Side-chain substitutions in a minibinder against tubulin-specific chaperone A

The target is tubulin-specific chaperone A from Tilletia, or possibly one domain of it.

Target sequence: MSNPILFEASSVGAQAANEAFDAYQHTLNKDADRLDHAEAKSQLIRKVRLIVDAAIDRFQEQNDDIVSPDARKEARTVAEEAVVTLLDSEGVRDLQATS

Starting binder: SISLEEMLRIAERYERRVEKVDSERAERILYLLFVIIYNIEQNPEAYPFWERLFLASLEKLEREVEEEERRRQ

Co-folded model of the target and the binder:
Amino acid sequence: MSNPILFEASSVGAQAANEAFDAYQHTLNKDADRLDHAEAKSQLIRKVRLIVDAAIDRFQEQNDDIVSPDARKEARTVAEEAVVTLLDSEGVRDLQATS
Amino acid sequence: SISLEEMLRIAERYERRVEKVDSERAERILYLLFVIIYNIEQNPEAYPFWERLFLASLEKLEREVEEEERRRQ
């Protein structure tokens, strides 16, 4: 990769997606019958953005380094794509299989 | 389970194919594959999550690359 700062920011984004997806799975397991799935997915995507921003702030603090606005935007994009990929592969298929 | 070495070989094979099809979506998915490999190296305790994401992303990448390759024929 020719841009190591962007790569590290994208890695932070992917880790944030992992944390957000685990939280979503726990919510789904507890309240599957009462859950508005479209709203839950929308809230998850919004939460992912917040988690990414907090993780990037920690990265900057721990490394005494600055993440550009472009790199932060890429990290958010990577995180959102990872979450959507996992939801498409596991969440939607699981709901269809139980019907 | 696929090994980290196999993941890297797969990603590098797709990198050559992706370069030929000029698809922004394929390039973004390929980038995610390398991010996954990096994270397994940094935190191998999360291997099951990263492998799951790698396989799901790979399936999407194959579909995208095959579609783009057909359009070029």

Every structure here, and every gain, loss or lack of change in binding, is computed rather than measured.

Design 1. We give the binder serine in place of Ala46 in a loop, plus phenylalanine in place of Ser57 and lysine in place of Glu59 in helix 3. The starting binder has no reliable placement, so we cannot say what the old residues touch. Predicted binding is greatly improved, and this becomes the parent sequence. Phe57 rests against the target's Ala82 and Thr85, Lys59 grazes its Ser89, and Ser46 makes no lasting contact. The ring plausibly supplies a hydrophobic anchor, although the three substitutions share the credit.

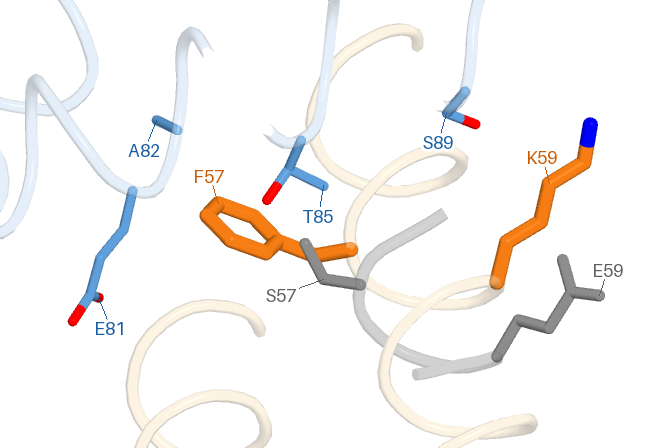
Substitutions at binder positions 57 and 59 near target Glu81, Ala82, Thr85 and Ser89, with old side chains gray, new ones orange and target residues blue. Dashes in these pictures mark polar contacts in a single prediction; the text counts only contacts that most of the models share.

Design 2. Next come lysine in place of Phe34 and tryptophan in place of Leu53. Phe34, in helix 2, only brushes the target's Phe7, while Leu53 lies against its Ala14, Asn18, Ala82 and Leu86. Predicted binding is sharply reduced, so we keep the parent sequence. The model finds no dependable pose. Tryptophan may be too bulky for so enclosed a site, and lysine may disturb the binder's own packing.

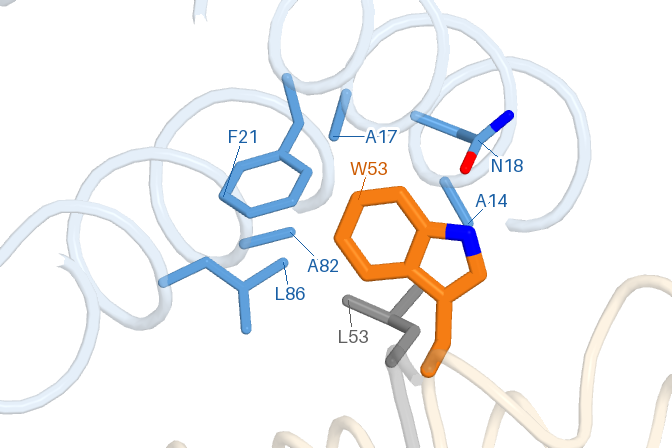
Tryptophan in place of Leu53, with target Ala14, Ala17, Asn18, Phe21, Ala82 and Leu86.

Design 3. Helix 2 takes phenylalanine in place of Tyr31, phenylalanine in place of Leu32 and isoleucine in place of Val35. Tyr31 and Val35 both touch the target's Phe7 and Ser10, with Tyr31 hydrogen-bonding to that serine. Val35 also meets target Ser11, and Leu32 meets target Val78. The result is a large reduction in predicted binding, and the parent sequence stands. Placement becomes uncertain, perhaps because the tyrosine hydroxyl is gone while its neighbors grow bulkier.

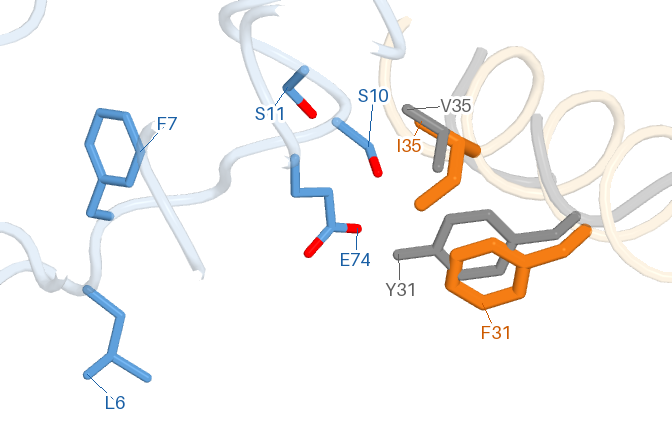
Isoleucine in place of Val35 and phenylalanine in place of Tyr31, with target Leu6, Phe7, Ser10, Ser11 and Glu74.

Design 4. Now we have leucine in place of Arg28, tyrosine in place of Phe49 and tyrosine in place of Phe57. Arg28 forms salt bridges with the target's Glu74 and Glu81. Phe49 touches target Gln15 and Asn18, and Phe57 covers target Ala82 and Thr85. Predicted binding is much reduced, and none of these is kept. No clear complex emerges. Leucine cannot pair with glutamates, and the added hydroxyls may be costly to bury.

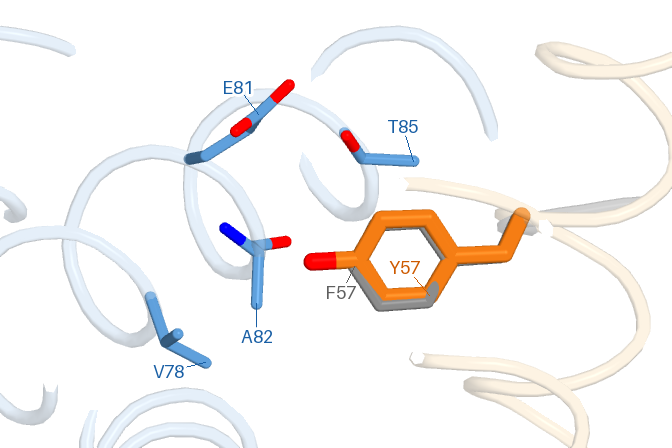
Tyrosine in place of Phe57, with target Val78, Glu81, Ala82 and Thr85.

Design 5. Consider leucine in place of Phe34, at the fringe of the target's Phe7, and threonine in place of Asn39, which hydrogen-bonds to the target's Ser11. Together they strongly reduce predicted binding, and the parent sequence stays. The binder has no settled position. Threonine may be too short to make the same hydrogen bond, though losing the ring at 34 could also matter.

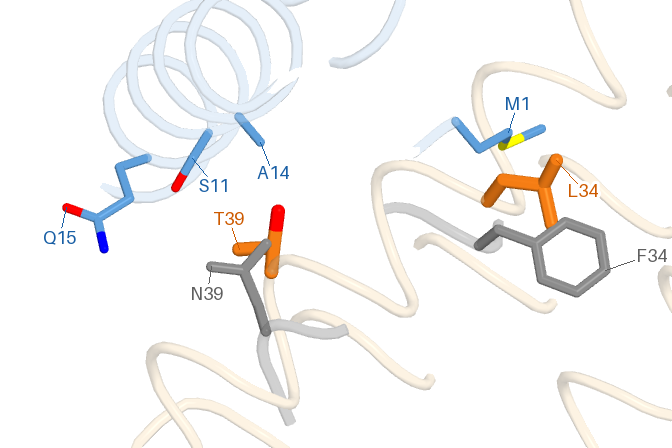
Threonine in place of Asn39 and leucine in place of Phe34, with target Met1, Ser11, Ala14 and Gln15.

Design 6. Here we put phenylalanine in place of Asn43, in the loop, and arginine in place of Glu62, in helix 3. Neither old residue touches the target consistently. Predicted binding is improved, and both substitutions enter the parent sequence. Phe43 lies against the target's Gln15, while Arg62 has no regular partner. Elsewhere, Ser46 gains a hydrogen bond to target Asn18, and Phe49 trades target Gln15 for Ala17 and Phe21. Val35 leaves target Ser11, and Arg28 loses its packing against target Glu81 but keeps the salt bridge. The ring probably extends the interface, though removing a negative charge near an acidic target could help too.

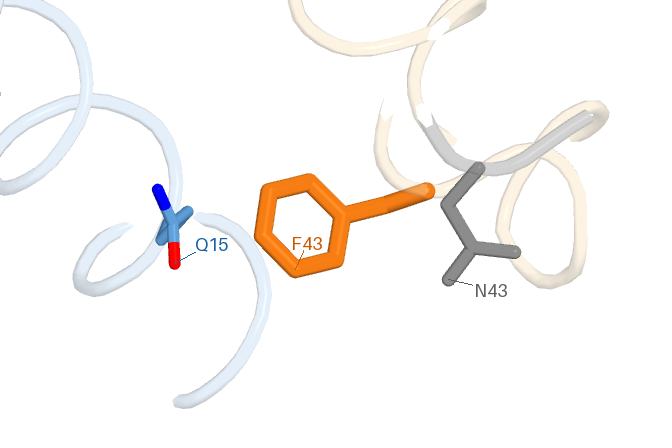
An overlay showing phenylalanine in place of Asn43, beside target Gln15.

Design 7. Helix 2 receives lysine in place of Arg25 and asparagine in place of Gln42, both at positions without a persistent target contact. Predicted binding is heavily reduced, and we retain the parent sequence. The pose is no longer well defined, which the contacts do not explain.

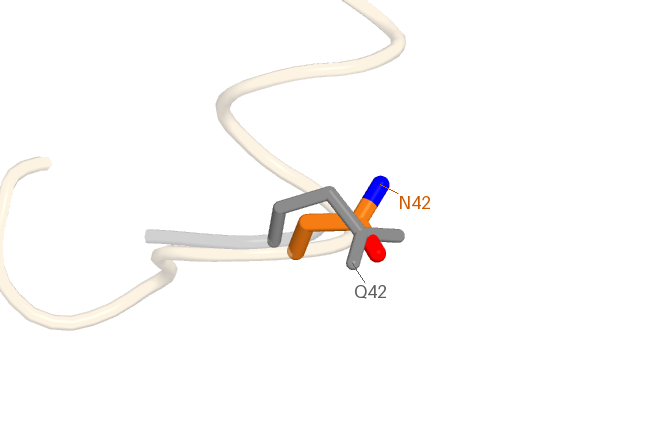
An overlay showing asparagine in place of Gln42, with no target residue close enough to draw.

Design 8. We try glutamine in place of Phe43, which touches the target's Gln15, and arginine in place of Lys59, which in the parent sequence now pairs with the target's Glu90. Again predicted binding is greatly reduced, so both are dropped. No trustworthy pose remains. Losing the ring may contribute, but the binder docked earlier with asparagine here, and arginine preserves the charge at 59, so the size of the loss is unexplained.

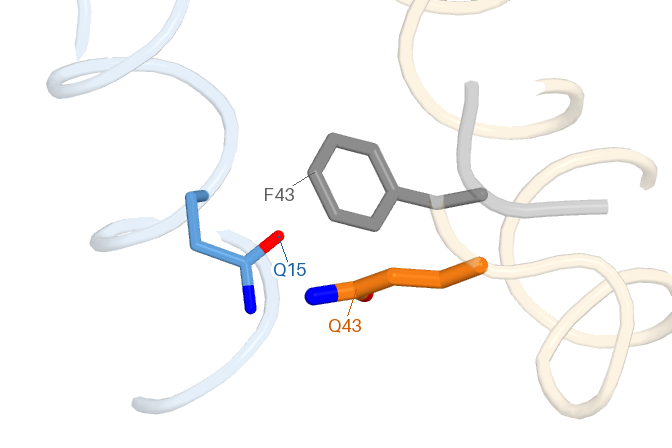
Glutamine in place of Phe43, beside target Gln15.

Design 9. This one carries tyrosine in place of Phe43, next to the target's Gln15, and phenylalanine in place of Leu53, which sits on the target's Ala82 and Leu86. We see a steep reduction in predicted binding and keep the parent sequence. The model cannot place the binder reliably. As with tryptophan, a ring at 53 may crowd the interface, but the hydroxyl at 43 cannot be ruled out.

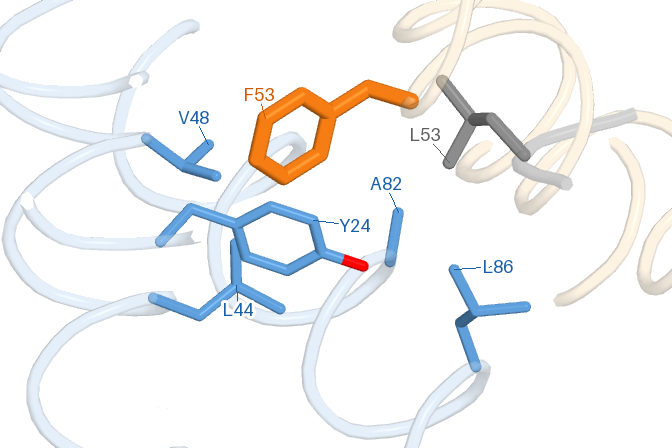
Phenylalanine in place of Leu53, with target Tyr24, Leu44, Val48, Ala82 and Leu86.

Design 10. In helix 3 we put tyrosine in place of Trp50 and phenylalanine in place of Arg52. Trp50 spans the target's Ala14, Gln15 and Asn18, and Arg52 leans on its Leu95. Predicted binding is markedly reduced, and the parent sequence carries on. Docking becomes ambiguous. Tyrosine offers less surface than tryptophan, and phenylalanine removes a positive charge, either of which could be responsible.

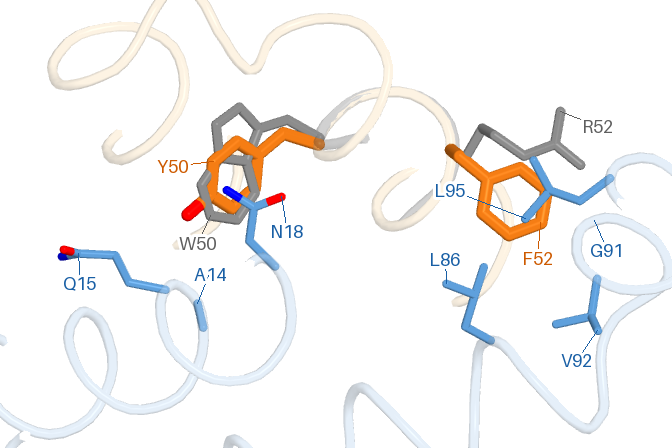
An overlay showing phenylalanine in place of Arg52 and tyrosine in place of Trp50, with target Ala14, Gln15, Asn18, Leu86 and Leu95 among those drawn.

Design 11. Take leucine in place of Phe49 and glutamine in place of Leu53. Phe49 nestles among the target's Ala17, Asn18, Phe21 and Leu86, while Leu53 touches its Ala82 and Leu86. Predicted binding is reduced by a wide margin, and we discard the pair. There is no convincing pose. A smaller side chain at 49 and a polar one at 53 probably serve this largely hydrophobic patch poorly.

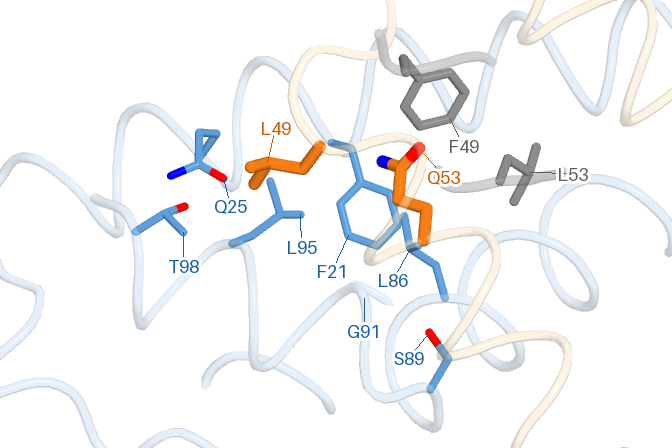
An overlay showing leucine in place of Phe49 and glutamine in place of Leu53, with target Phe21, Gln25, Leu86 and Leu95 among those drawn.

Design 12. The substitutions are glutamine in place of Arg52, which contacts the target's Leu95, and methionine in place of Ala56, which faces the target's Thr85 and Leu86. They leave predicted binding far reduced, and the parent sequence holds. The complex is poorly determined. Methionine may push apart closely spaced helices, and position 52 again loses its charge.

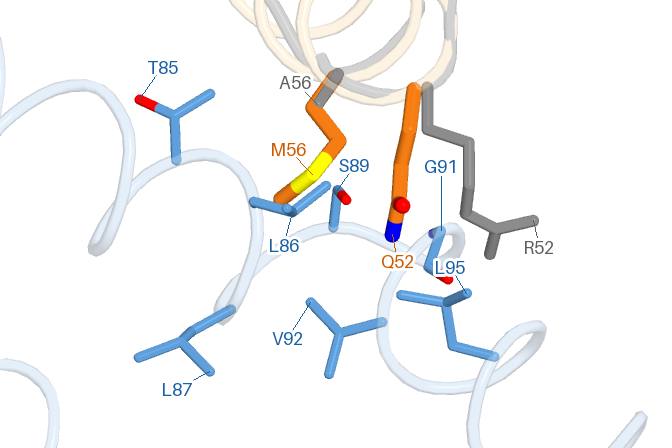
An overlay showing glutamine in place of Arg52 and methionine in place of Ala56, with target Thr85, Leu86, Ser89 and Leu95 among those drawn.

Design 13. Now comes tryptophan in place of Leu32, which touches the target's Val78, with tyrosine in place of Phe49, which meets its Ala17, Asn18, Phe21 and Leu86. Predicted binding is severely reduced, and neither goes forward. The binder docks in a shifted pose. Trp32 keeps target Val78 and adds packing and a hydrogen bond with target Glu81. Tyr49 retains only target Asn18, now with a backbone hydrogen bond. Trp50 gains target Ser11, Leu53 gains target Ala14, and Arg52 pairs with target Asp22. However, Arg28 loses target Glu74, and Tyr31 loses target Phe7 and Ser10. The new contacts apparently cannot make up for those displaced.

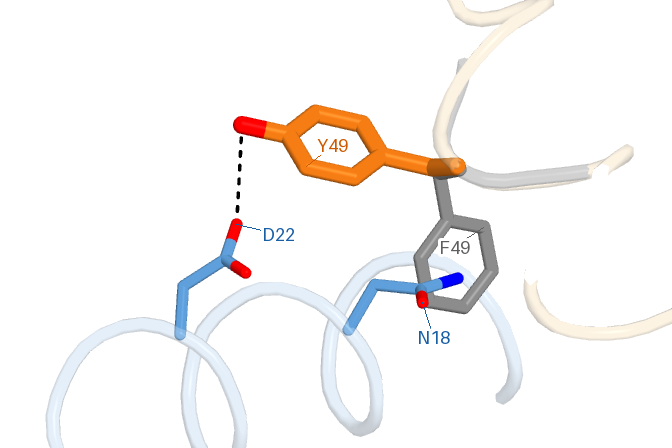
An overlay showing tyrosine in place of Phe49, with target Asn18 and Asp22.

Design 14. We put isoleucine in place of Val21, in a loop, and alanine in place of Ile40, in helix 2. Neither old side chain has a stable target contact. This improves predicted binding and gives us a new parent sequence. The new side chains also lack regular target partners, so contacts do not explain the gain. An effect on the binder's own fold is possible.

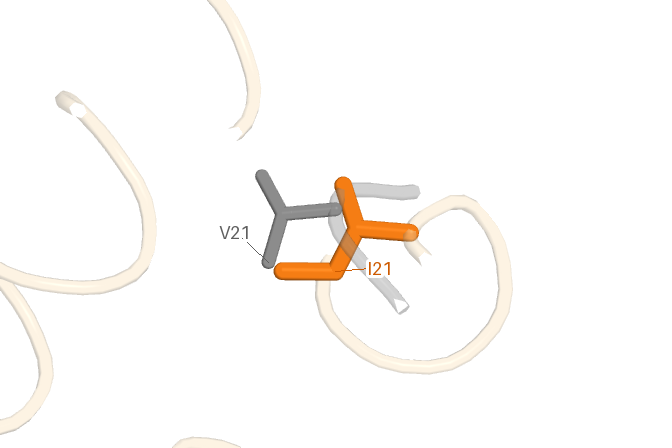
Isoleucine in place of Val21, with no target residue close enough to draw.

Design 15. Here are phenylalanine in place of Tyr38, lysine in place of Asn39 and leucine in place of Phe57. Tyr38 touches the target's Phe7, Asn39 hydrogen-bonds to its Ser11 and Gln15, and Phe57 covers its Glu81, Ala82 and Thr85. Predicted binding is greatly reduced, and we stay with the parent sequence. No secure pose is found. Lysine, like threonine, may fail to mimic the amide at 39, and leucine probably covers less than the ring did.

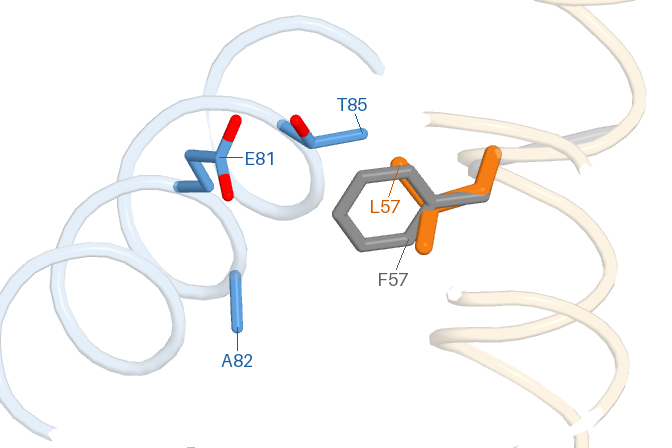
An overlay showing leucine in place of Phe57, with target Glu81, Ala82 and Thr85.

Design 16. We put glutamine in place of Arg28, valine in place of Leu32 and glycine in place of Ser46. Arg28 pairs with the target's Glu74 and Glu81, Leu32 touches its Val78, and Ser46 hydrogen-bonds to its Asn18. The reduction in predicted binding is large, and the parent sequence is kept. The binder's position becomes unclear. Losing a charge, some hydrophobic reach and a hydroxyl could each contribute.

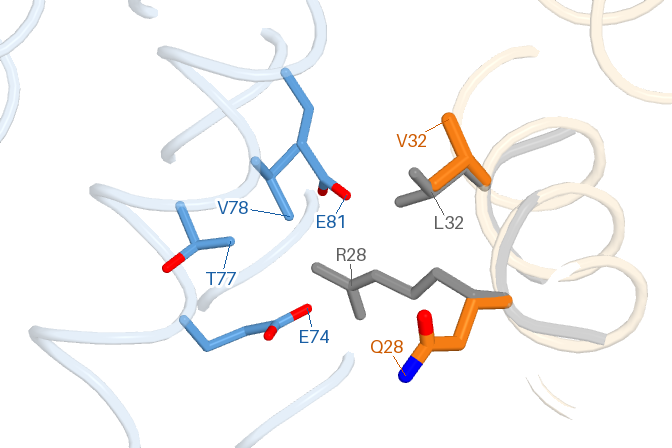
An overlay showing glutamine in place of Arg28 and valine in place of Leu32, with target Glu74, Thr77, Val78 and Glu81.

The best overall is design 14, which also carries the substitutions of designs 1 and 6. Its predicted binding is greatly improved over the start, and its interface is confidently modelled.

Final binder: SISLEEMLRIAERYERRVEKIDSERAERILYLLFVIIYNAEQFPESYPFWERLFLAFLKKLRREVEEEERRRQ

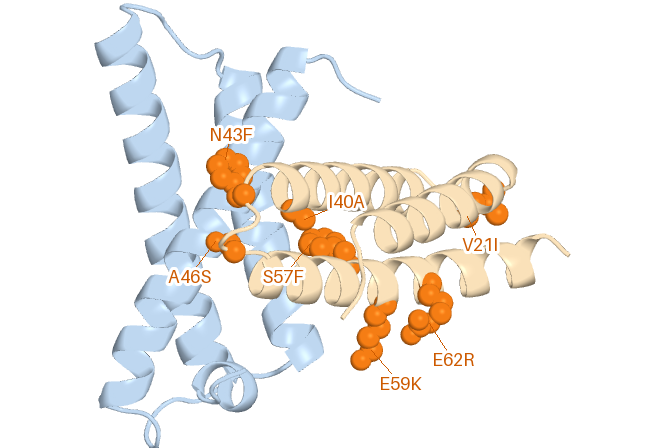
The final complex, with the target pale blue, the binder pale orange and side chains that differ from the start as orange spheres.

So what does this target want? Substitutions always came in groups, so our preferences for single positions are inferences. On binder helix 3, the predictions favor closely fitted hydrophobic side chains: Phe49 against target Phe21 and Leu86, Trp50 over target Ala14, Gln15 and Asn18, Leu53 on target Ala82, a small Ala56 against target Thr85 and Leu86, and Phe57 over target Ala82 and Thr85. On helix 2, they favor Tyr31, Val35 and Tyr38 around target Phe7, and Leu32 on target Val78. In the loop, they favor Phe43 beside target Gln15.

Around this packing, the predictions favor positive charges facing glutamates, with Arg28 at target Glu74 and Glu81 and, in the final model, Arg52 at target Glu90. They also favor hydrogen bonds from Tyr31 to target Ser10, Asn39 to target Ser11 and Gln15, Ser46 to target Asn18, and Lys60 to target Thr85.

They disfavor designs with extra bulk at binder positions 32, 53 or 56, tyrosine or leucine at 49 or 57, or neutral residues at 28 or 52. Even conservative substitutions outside the contacts can bring a large predicted loss, so those positions need care too.